An arginine with a glutamate close by marks this binding site, a face of β-strands where charged side chains sit among small ones. The target is an ACT domain-containing protein from Mycobacteriaceae, or possibly one domain of it, and the binder is a nanobody.

Target sequence: MERCEPHALTVEFDSSDHTQTLLRFAADLHRRRITITALSFTVPATERVRIDAEFIATGRQALTAQRTLQGRIGVLRTALRVPV

Starting nanobody: DVQLVESGGGLVQAGGSLRLSCAASGFFYYELHMYWGRQAPGKGREWVSDIDLVFGGTYYASSVKGRFTISRDNAKNTLYLQMNNLKPEDTALYYCVKSGFADYGYVQVWGQGTQVTVSS

Backbone model:
């Protein structure tokens, strides 16, 4: 039985619609029933969005979420991390 | 708990160099950034240089680019700022900041700062 554990997912986007990007990110995690526990949303440049999210999920849910985001138009890179 | 301690400040003549250190102790679940900021007398705080602990990039304010170099020794959990070709306008209290997720929350921890004074 897989346990739910804290994960962190960092995603950078090439997007000029910053708010829509945040809404779509949250919807992607919500659809997978992932509980977001912390989030940092920053716009380091006009066409760059960075989201750092901490959430509770199984390893399988977290990997699926990462893979889903990696396939979205405008995603530049992702990093998925788990507690050591 | 997380603590940051800066060192390496002092008095230096214009054109000189200093190396600042920021020793970090304590625990984050997930590290995100470490950066150097500074505050000159009578002015607001200014971001100086940032290191991204997730993807590894380094970034600099335009006023210091080419003169300052940020680096980190992960084994010692210590952030450095090499400052070359110092100018009187670099005179400030330099402080480091570390951000990350801890106890399911976003946290920033600030050091007390180390004074840098550049004389002409």
């Amino acid at each position: 039985m897989e346990r739910c554990e804290p994960h962190a997912l960092t995603v950078e986007f090439d997007s000029s619609d910053h708010t829509q990007t945040l809404l779509r990110f949250a919807a992607d995690l919500h659809r997978r029933r992932i509980t977001i526990t912390a989030l940092s949303f920053t716009v380091p440049a006009t066409e760059r969005v960075r989201i750092d999210a901490e959430f509770i999920a199984t390893g399988r849910q977290a990997l699926t979420a990462q893979r889903t985001l990696q396939g979205r138009i405008g995603v530049l890179r992702t990093a998925l991390r788990v507690p050591v | 708990d997380v603590q940051l301690v800066e060192s390496g400040g002092g008095l230096v003549q214009a054109g000189g160099s200093l190396r600042l250190s920021c020793a970090a102790s304590g625990f984050f679940y997930y590290e995100l950034h470490m950066y150097w900021g500074r505050q000159a007398p009578g002015k607001g705080r200014e971001w100086v240089s940032d290191i991204d602990l997730v993807f590894g990039g380094t970034y600099y304010a335009s006023s210091v680019k080419g003169r300052f170099t940020i680096s980190r020794d992960n084994a010692k959990n210590t952030l450095y700022l090499q400052m070359n070709n110092l100018k009187p306008e670099d005179t400030a209290l330099y402080y480091c900041v570390k951000s990350g997720f801890a106890d399911y929350g976003y946290v920033q921890v600030w050091g007390q700062g180390t004074q840098v004074t550049v004389s002409s």

Every structure and outcome here is predicted, and none is measured. Residues are numbered sequentially along each chain, without an antibody numbering scheme.

In the starting model, the binder's CDR1 loop lays Y30 against target P6, H7, A8, R81 and V82. In CDR2, binder D52 meets that arginine, R50, while binder V54 and F55 cover target T10. CDR3 brings F101 to the patch around target A38 and A53. Each mutant is made from the parent sequence, the best design so far, and its changes carry forward only if it outranks that parent.

How would you characterise the impact of D52→A on the bound state? The bound state is predicted to be destabilised. Binder D52 forms a salt bridge with target R50, although it also lies near the like charge of target E12. With alanine, the nanobody cannot be placed reliably, suggesting that the attraction is worth more than the repulsion costs.

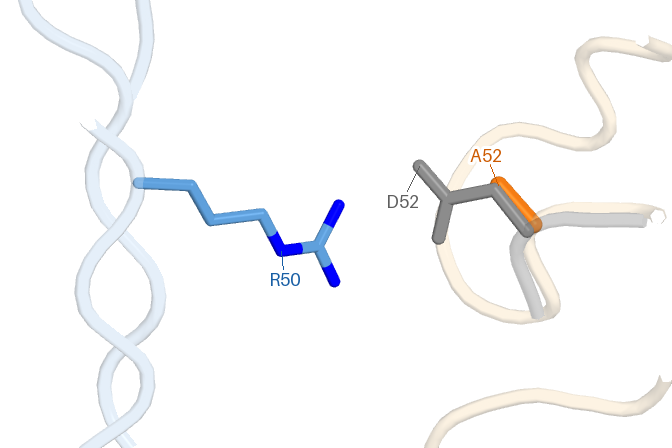
D52→A is laid onto the parent's pose, with the old side chain in gray, the new one in orange and target R50 in blue. Throughout, dashed lines are the polar contacts of just the one model drawn; the text counts only contacts that most of the models share.

Assuming the Y106→F mutant were built, would it beat the parent sequence at binding the target? Probably not; they are predicted to be about even. In CDR3, Y106 rests against target S40, whereas phenylalanine only grazes target A38. Neither the hydroxyl nor the contact with S40 seems to contribute much, and tyrosine stays.

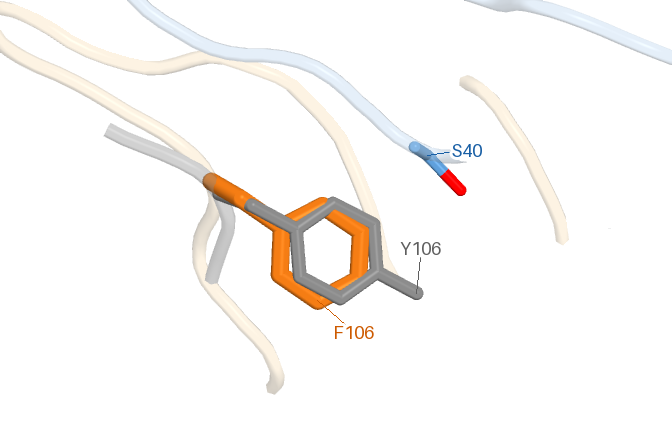
Y106→F is shown beside target S40.

How is binding affected by G100→A? Positively, in the prediction, so this mutant becomes the parent sequence. Neither residue at this CDR3 position keeps a contact with the target, and binder Y106 loses its packing against target S40. Alanine might restrict the loop's flexibility, but the contacts do not explain the gain.

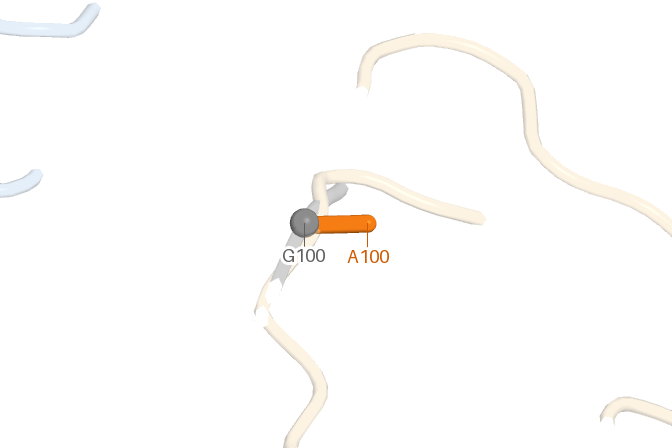
G100→A is shown with no target residue near enough to draw.

Is complex formation with the target favoured or disfavoured by L32→V/F101→P? Strongly disfavoured, as modelled. Binder L32 lies against target D52, and binder F101 spreads over target A38, D52, A53 and E54. The mutant has no dependable docking position. Proline removes a broad aromatic surface and constrains the backbone, a plausible cause, though the shorter valine may contribute.

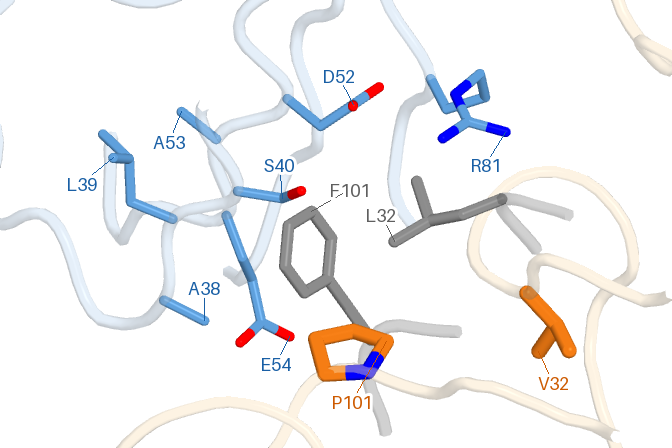
L32→V/F101→P is laid onto the parent's pose, with target A38, L39, S40, D52, A53, E54 and R81.

What impact does Y30→F/G105→R have on the bound state? It is predicted to be greatly destabilised. Binder Y30 hydrogen-bonds to the backbone of target P6, and the backbone of binder G105, in CDR3, bonds to target E54. No convincing complex emerges for the mutant. It lacks the hydroxyl and puts a bulky, charged side chain where there was none, and this pair alone cannot separate those effects.

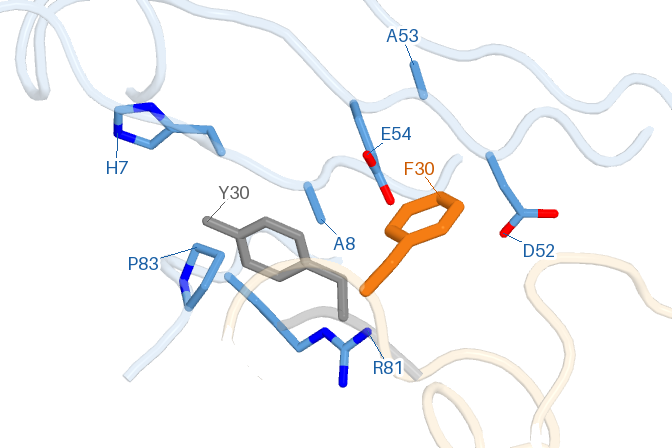
Y30→F is shown among target H7, A8, D52, A53, E54, R81 and P83.

If Y29→R/Y30→F were built, would it bind better than the parent sequence? Most likely, yes, by the prediction, and both changes carry forward. Binder Y29 has no lasting target contact, but arginine reaches target P6 and P83 and forms a salt bridge with target E54. Binder F30 gives up the hydrogen bond, keeps the ring's packing and adds target P83. Elsewhere, binder Y106 regains target S40 and binder Y104 leaves target I56. The new charge pair is a likely contributor, though the changes come together. Since phenylalanine is tolerated here, G105→R becomes the likelier culprit in the previous mutant.

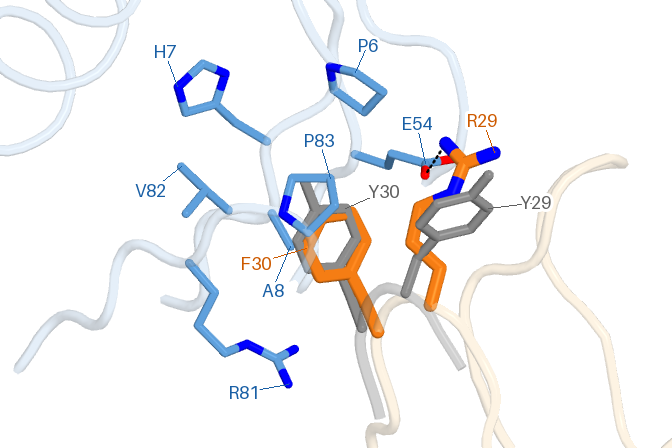
Y29→R/Y30→F is shown with target P6, H7, A8, E54, R81, V82 and P83.

How does binding respond to E31→Y/F101→H? Very negatively, according to the model. Binder E31 makes a backbone hydrogen bond to target R81, and binder F101 covers target A38, L39, D52, A53 and E54. The mutant's placement is uncertain. Histidine is smaller and more polar than phenylalanine and may suit the alanine and leucine patch poorly, but the bulky tyrosine could also interfere.

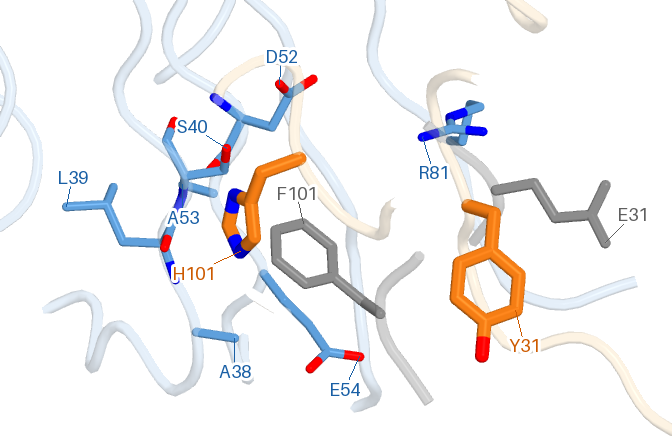
E31→Y/F101→H is laid onto the parent's pose, near target A38, L39, S40, D52, A53, E54 and R81.

Does F30→Y/H33→Y favour or disfavour complex formation? It is predicted to disfavour it. Tyrosine at binder position 30 restores the hydrogen bond to the backbone of target P6, while at 33 it loses histidine's faint contact with target R50 and D52. Binder L32 gains a backbone hydrogen bond to target R50, but binder R29 comes away from target P83. Added hydrogen bonds need not improve an interface, perhaps because polar groups must give up water to make them.

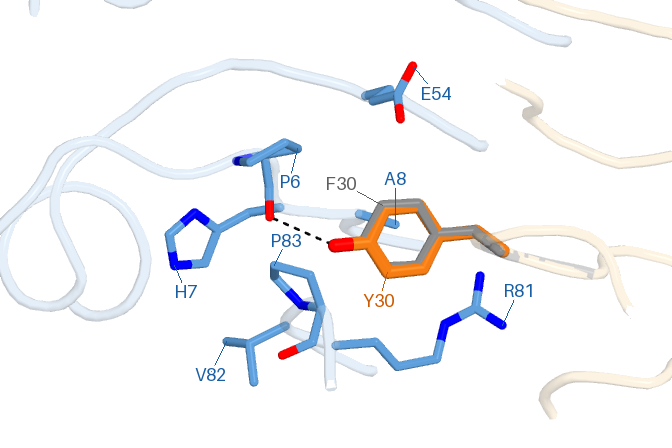
F30→Y is shown with target P6, H7, A8, E54, R81, V82 and P83.

How would you describe the effect of F30→T/D52→I on the bound state? The computed bound state is severely destabilised. Threonine is too small to replace the ring of binder F30 between the target's P6–A8 and R81–P83 stretches, and isoleucine cannot keep the salt bridge to target R50. Either loss could explain why the mutant finds no clear place on the target.

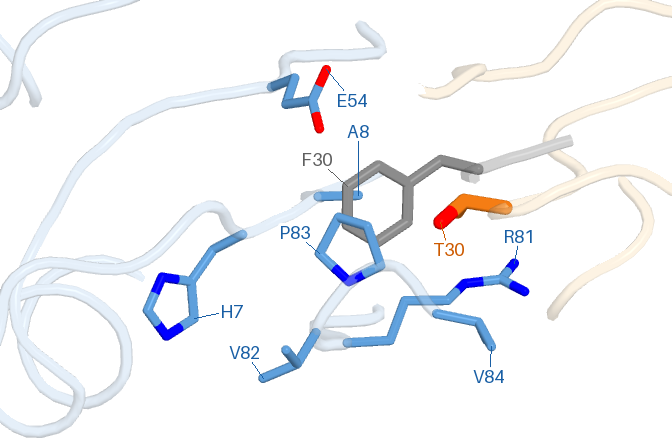
F30→T is shown near target H7, A8, E54, R81, V82, P83 and V84.

Would a nanobody carrying L32→I/A100→G beat the parent sequence at binding? Most likely, yes; it is predicted to bind better and becomes the new parent. Isoleucine lies against target D52 just as leucine does, and binder position 100 still has no steady partner, so the contacts leave the gain unexplained. Because alanine outranks glycine when changed alone, isoleucine may be responsible, unless the altered CDR1 shifts what position 100 prefers.

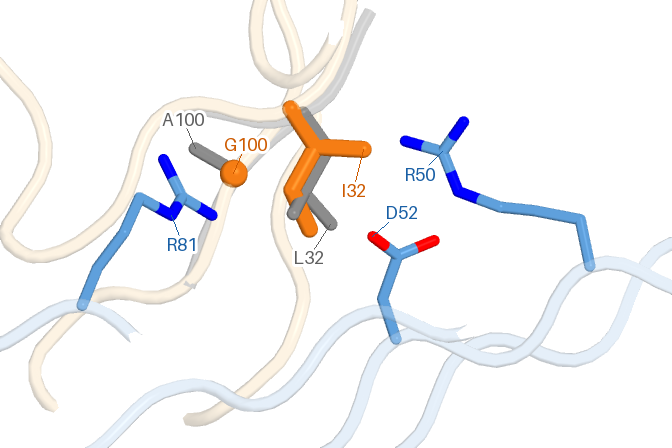
L32→I/A100→G is shown with target R50, D52 and R81.

How is binding affected by F55→L/G105→M? Predicted binding falls sharply. Binder F55 spans target T10, E12, R77, T78 and A79, whereas leucine retains only T10 and R77, adding a backbone hydrogen bond to the latter. Methionine skims target A38, as glycine does, and also target E54. Binder V54 picks up target R81, binder Y104 picks up target T37, and binder D52 is no longer close to target E12. These apparent gains do not compensate, probably for the lost ring, the added bulk at 105, or both.

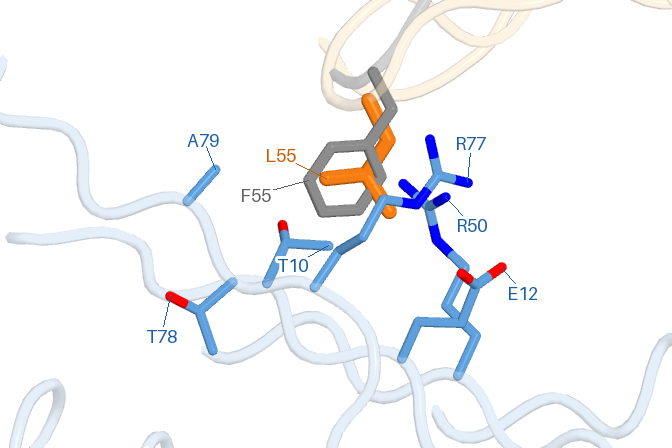
F55→L is shown with target T10, E12, R50, R77, T78 and A79.

Is complex formation favoured or disfavoured by H33→Q/F55→E? Heavily disfavoured, in the prediction. Binder H33 only brushes target R50, so suspicion falls more on position 55, where glutamate would replace a well-packed ring with a negative charge near target E12. The mutant yields no trustworthy arrangement in which to check that idea.

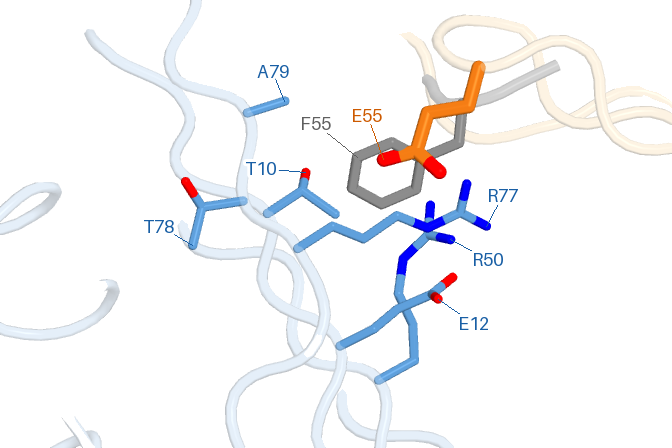
F55→E is laid onto the parent's pose, beside target T10, E12, R50, R77, T78 and A79.

What does F101→R do to the bound state? It is predicted to destabilise it greatly. Arginine might look attractive near target D52 and E54, but the phenylalanine also covers target A38, L39 and A53, and without it the nanobody has no settled position. This single change suggests that the patch needs a flat, nonpolar surface more than an opposite charge.

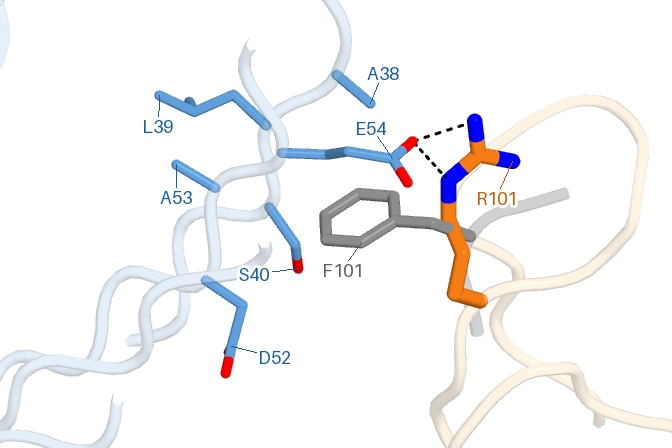
F101→R is shown with target A38, L39, S40, D52, A53 and E54.

Assuming I32→Y/F55→Y were built, would it outdo the parent sequence? Probably not; its binding is expected to fall far short. Binder I32 sits against target D52 and binder F55 against the surface around target T10, but the mutant cannot be docked with any certainty. A large ring may crowd position 32, or the extra hydroxyl at 55 may lack room or a partner.

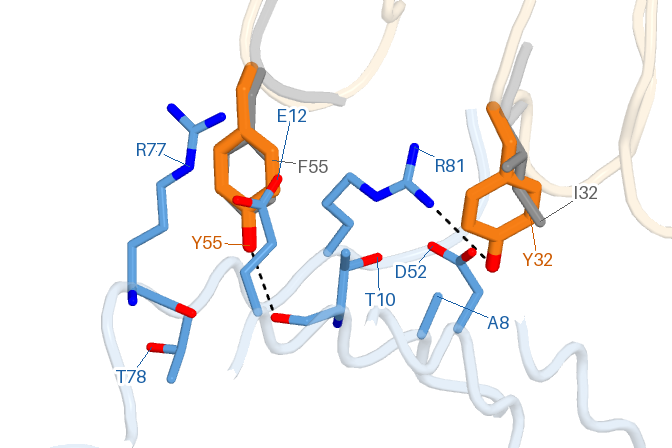
I32→Y/F55→Y is shown among target A8, T10, E12, D52, R77, T78 and R81.

How does R29→S affect binding? Negatively, as computed. Serine loses the salt bridge to target E54 and the packing against target P6, leaving only glancing contact with target E54 and P83. With no other change involved, this supports a contribution from arginine's reach and charge.

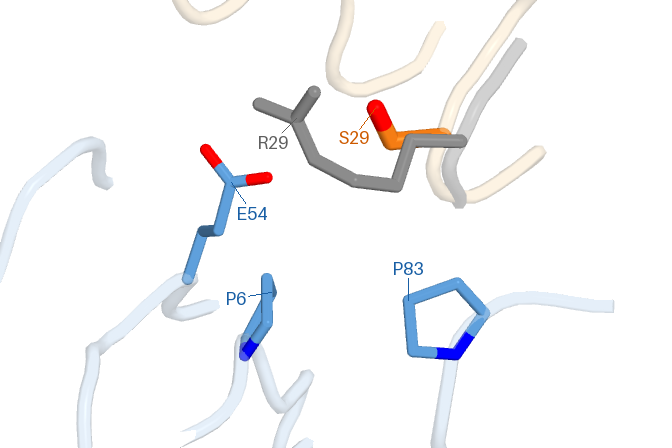
R29→S is shown with target P6, E54 and P83.

Is the complex favoured or disfavoured by E31→R/H33→E? Strongly disfavoured, the model predicts. Binder position 31 keeps its backbone hydrogen bond to target R81, but glutamate at 33 makes no lasting contact, even with target R50, which histidine brushes. Binder R29 loses target P6, and binder F101 loses target L39. The altered charges may unsettle the wider fit, perhaps in part by bringing an arginine near target R81.

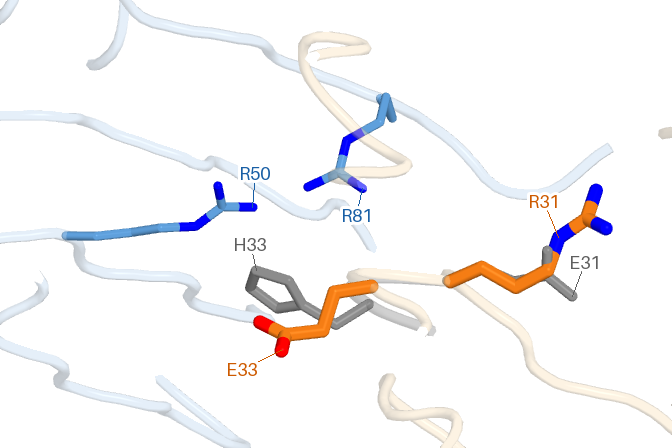
E31→R/H33→E is shown beside target R50 and R81.

How would you characterise the impact of E31→D/A102→S on the bound state? The predicted bound state is essentially unaltered, so the parent sequence stays. Aspartate preserves both the negative charge and the backbone hydrogen bond to target R81. In CDR3, serine makes the same light contact with target E54 as alanine does.

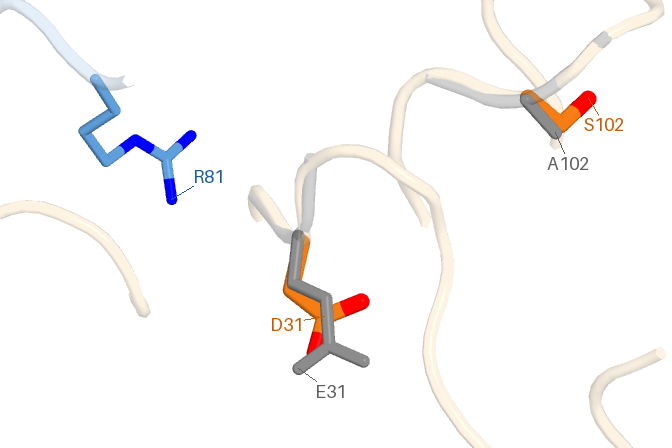
E31→D/A102→S is shown with target R81.

If R29→Q/F101→R were built, would it beat the parent sequence at binding? Probably not; it is predicted to trail by a wide margin. Neutral glutamine cannot form the salt bridge to target E54, and arginine again removes the ring covering target A38, L39 and A53. No reliable complex results, as with F101→R alone, so glutamine's own effect cannot be judged.

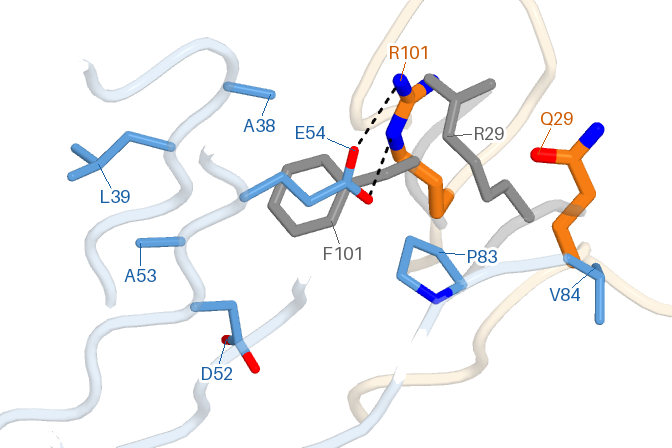
R29→Q/F101→R is shown with target A38, L39, D52, A53, E54, P83 and V84.

The best design overall is the one produced by L32→I/A100→G. With position 100 back at glycine, it differs from the start by Y29→R/Y30→F/L32→I. It ranks far above the start in predicted binding, and its interface is modelled with confidence.

Final nanobody: DVQLVESGGGLVQAGGSLRLSCAASGFFRFEIHMYWGRQAPGKGREWVSDIDLVFGGTYYASSVKGRFTISRDNAKNTLYLQMNNLKPEDTALYYCVKSGFADYGYVQVWGQGTQVTVSS

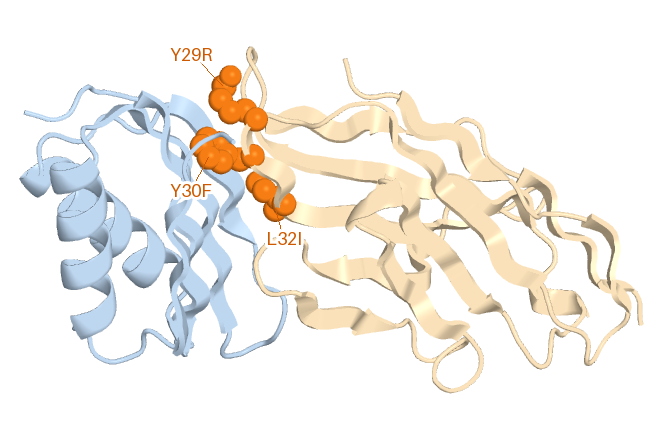
The whole final complex is shown with the target in pale blue, the binder in pale orange and the side chains that differ from the start as orange spheres.

For this target, the predictions favour a phenylalanine from each binding loop laid across the strands. Binder F30 sits between target P6–A8 and R81–P83, binder F55 covers target T10, E12 and R77–A79, and binder F101 covers target A38, L39 and D52–E54. The evidence is most direct for F101, since the other rings are changed only in pairs. Around this packing, the predictions favour a long, positive side chain at binder 29 for target E54 and an acidic one at binder 52 for target R50.

Among the binder's supporting positions, the models do best with isoleucine at 32, and they accept either acidic residue at 31, alanine or serine at 102, and tyrosine or phenylalanine at 106. They weigh against trading the central rings for smaller, more polar or charged side chains, even where an opposite charge lies nearby, and against removing either salt bridge. More tentatively, because the changes come in pairs, they disfavour arginine at binder 31, a large ring at 32, replacing H33, and long side chains in place of G105.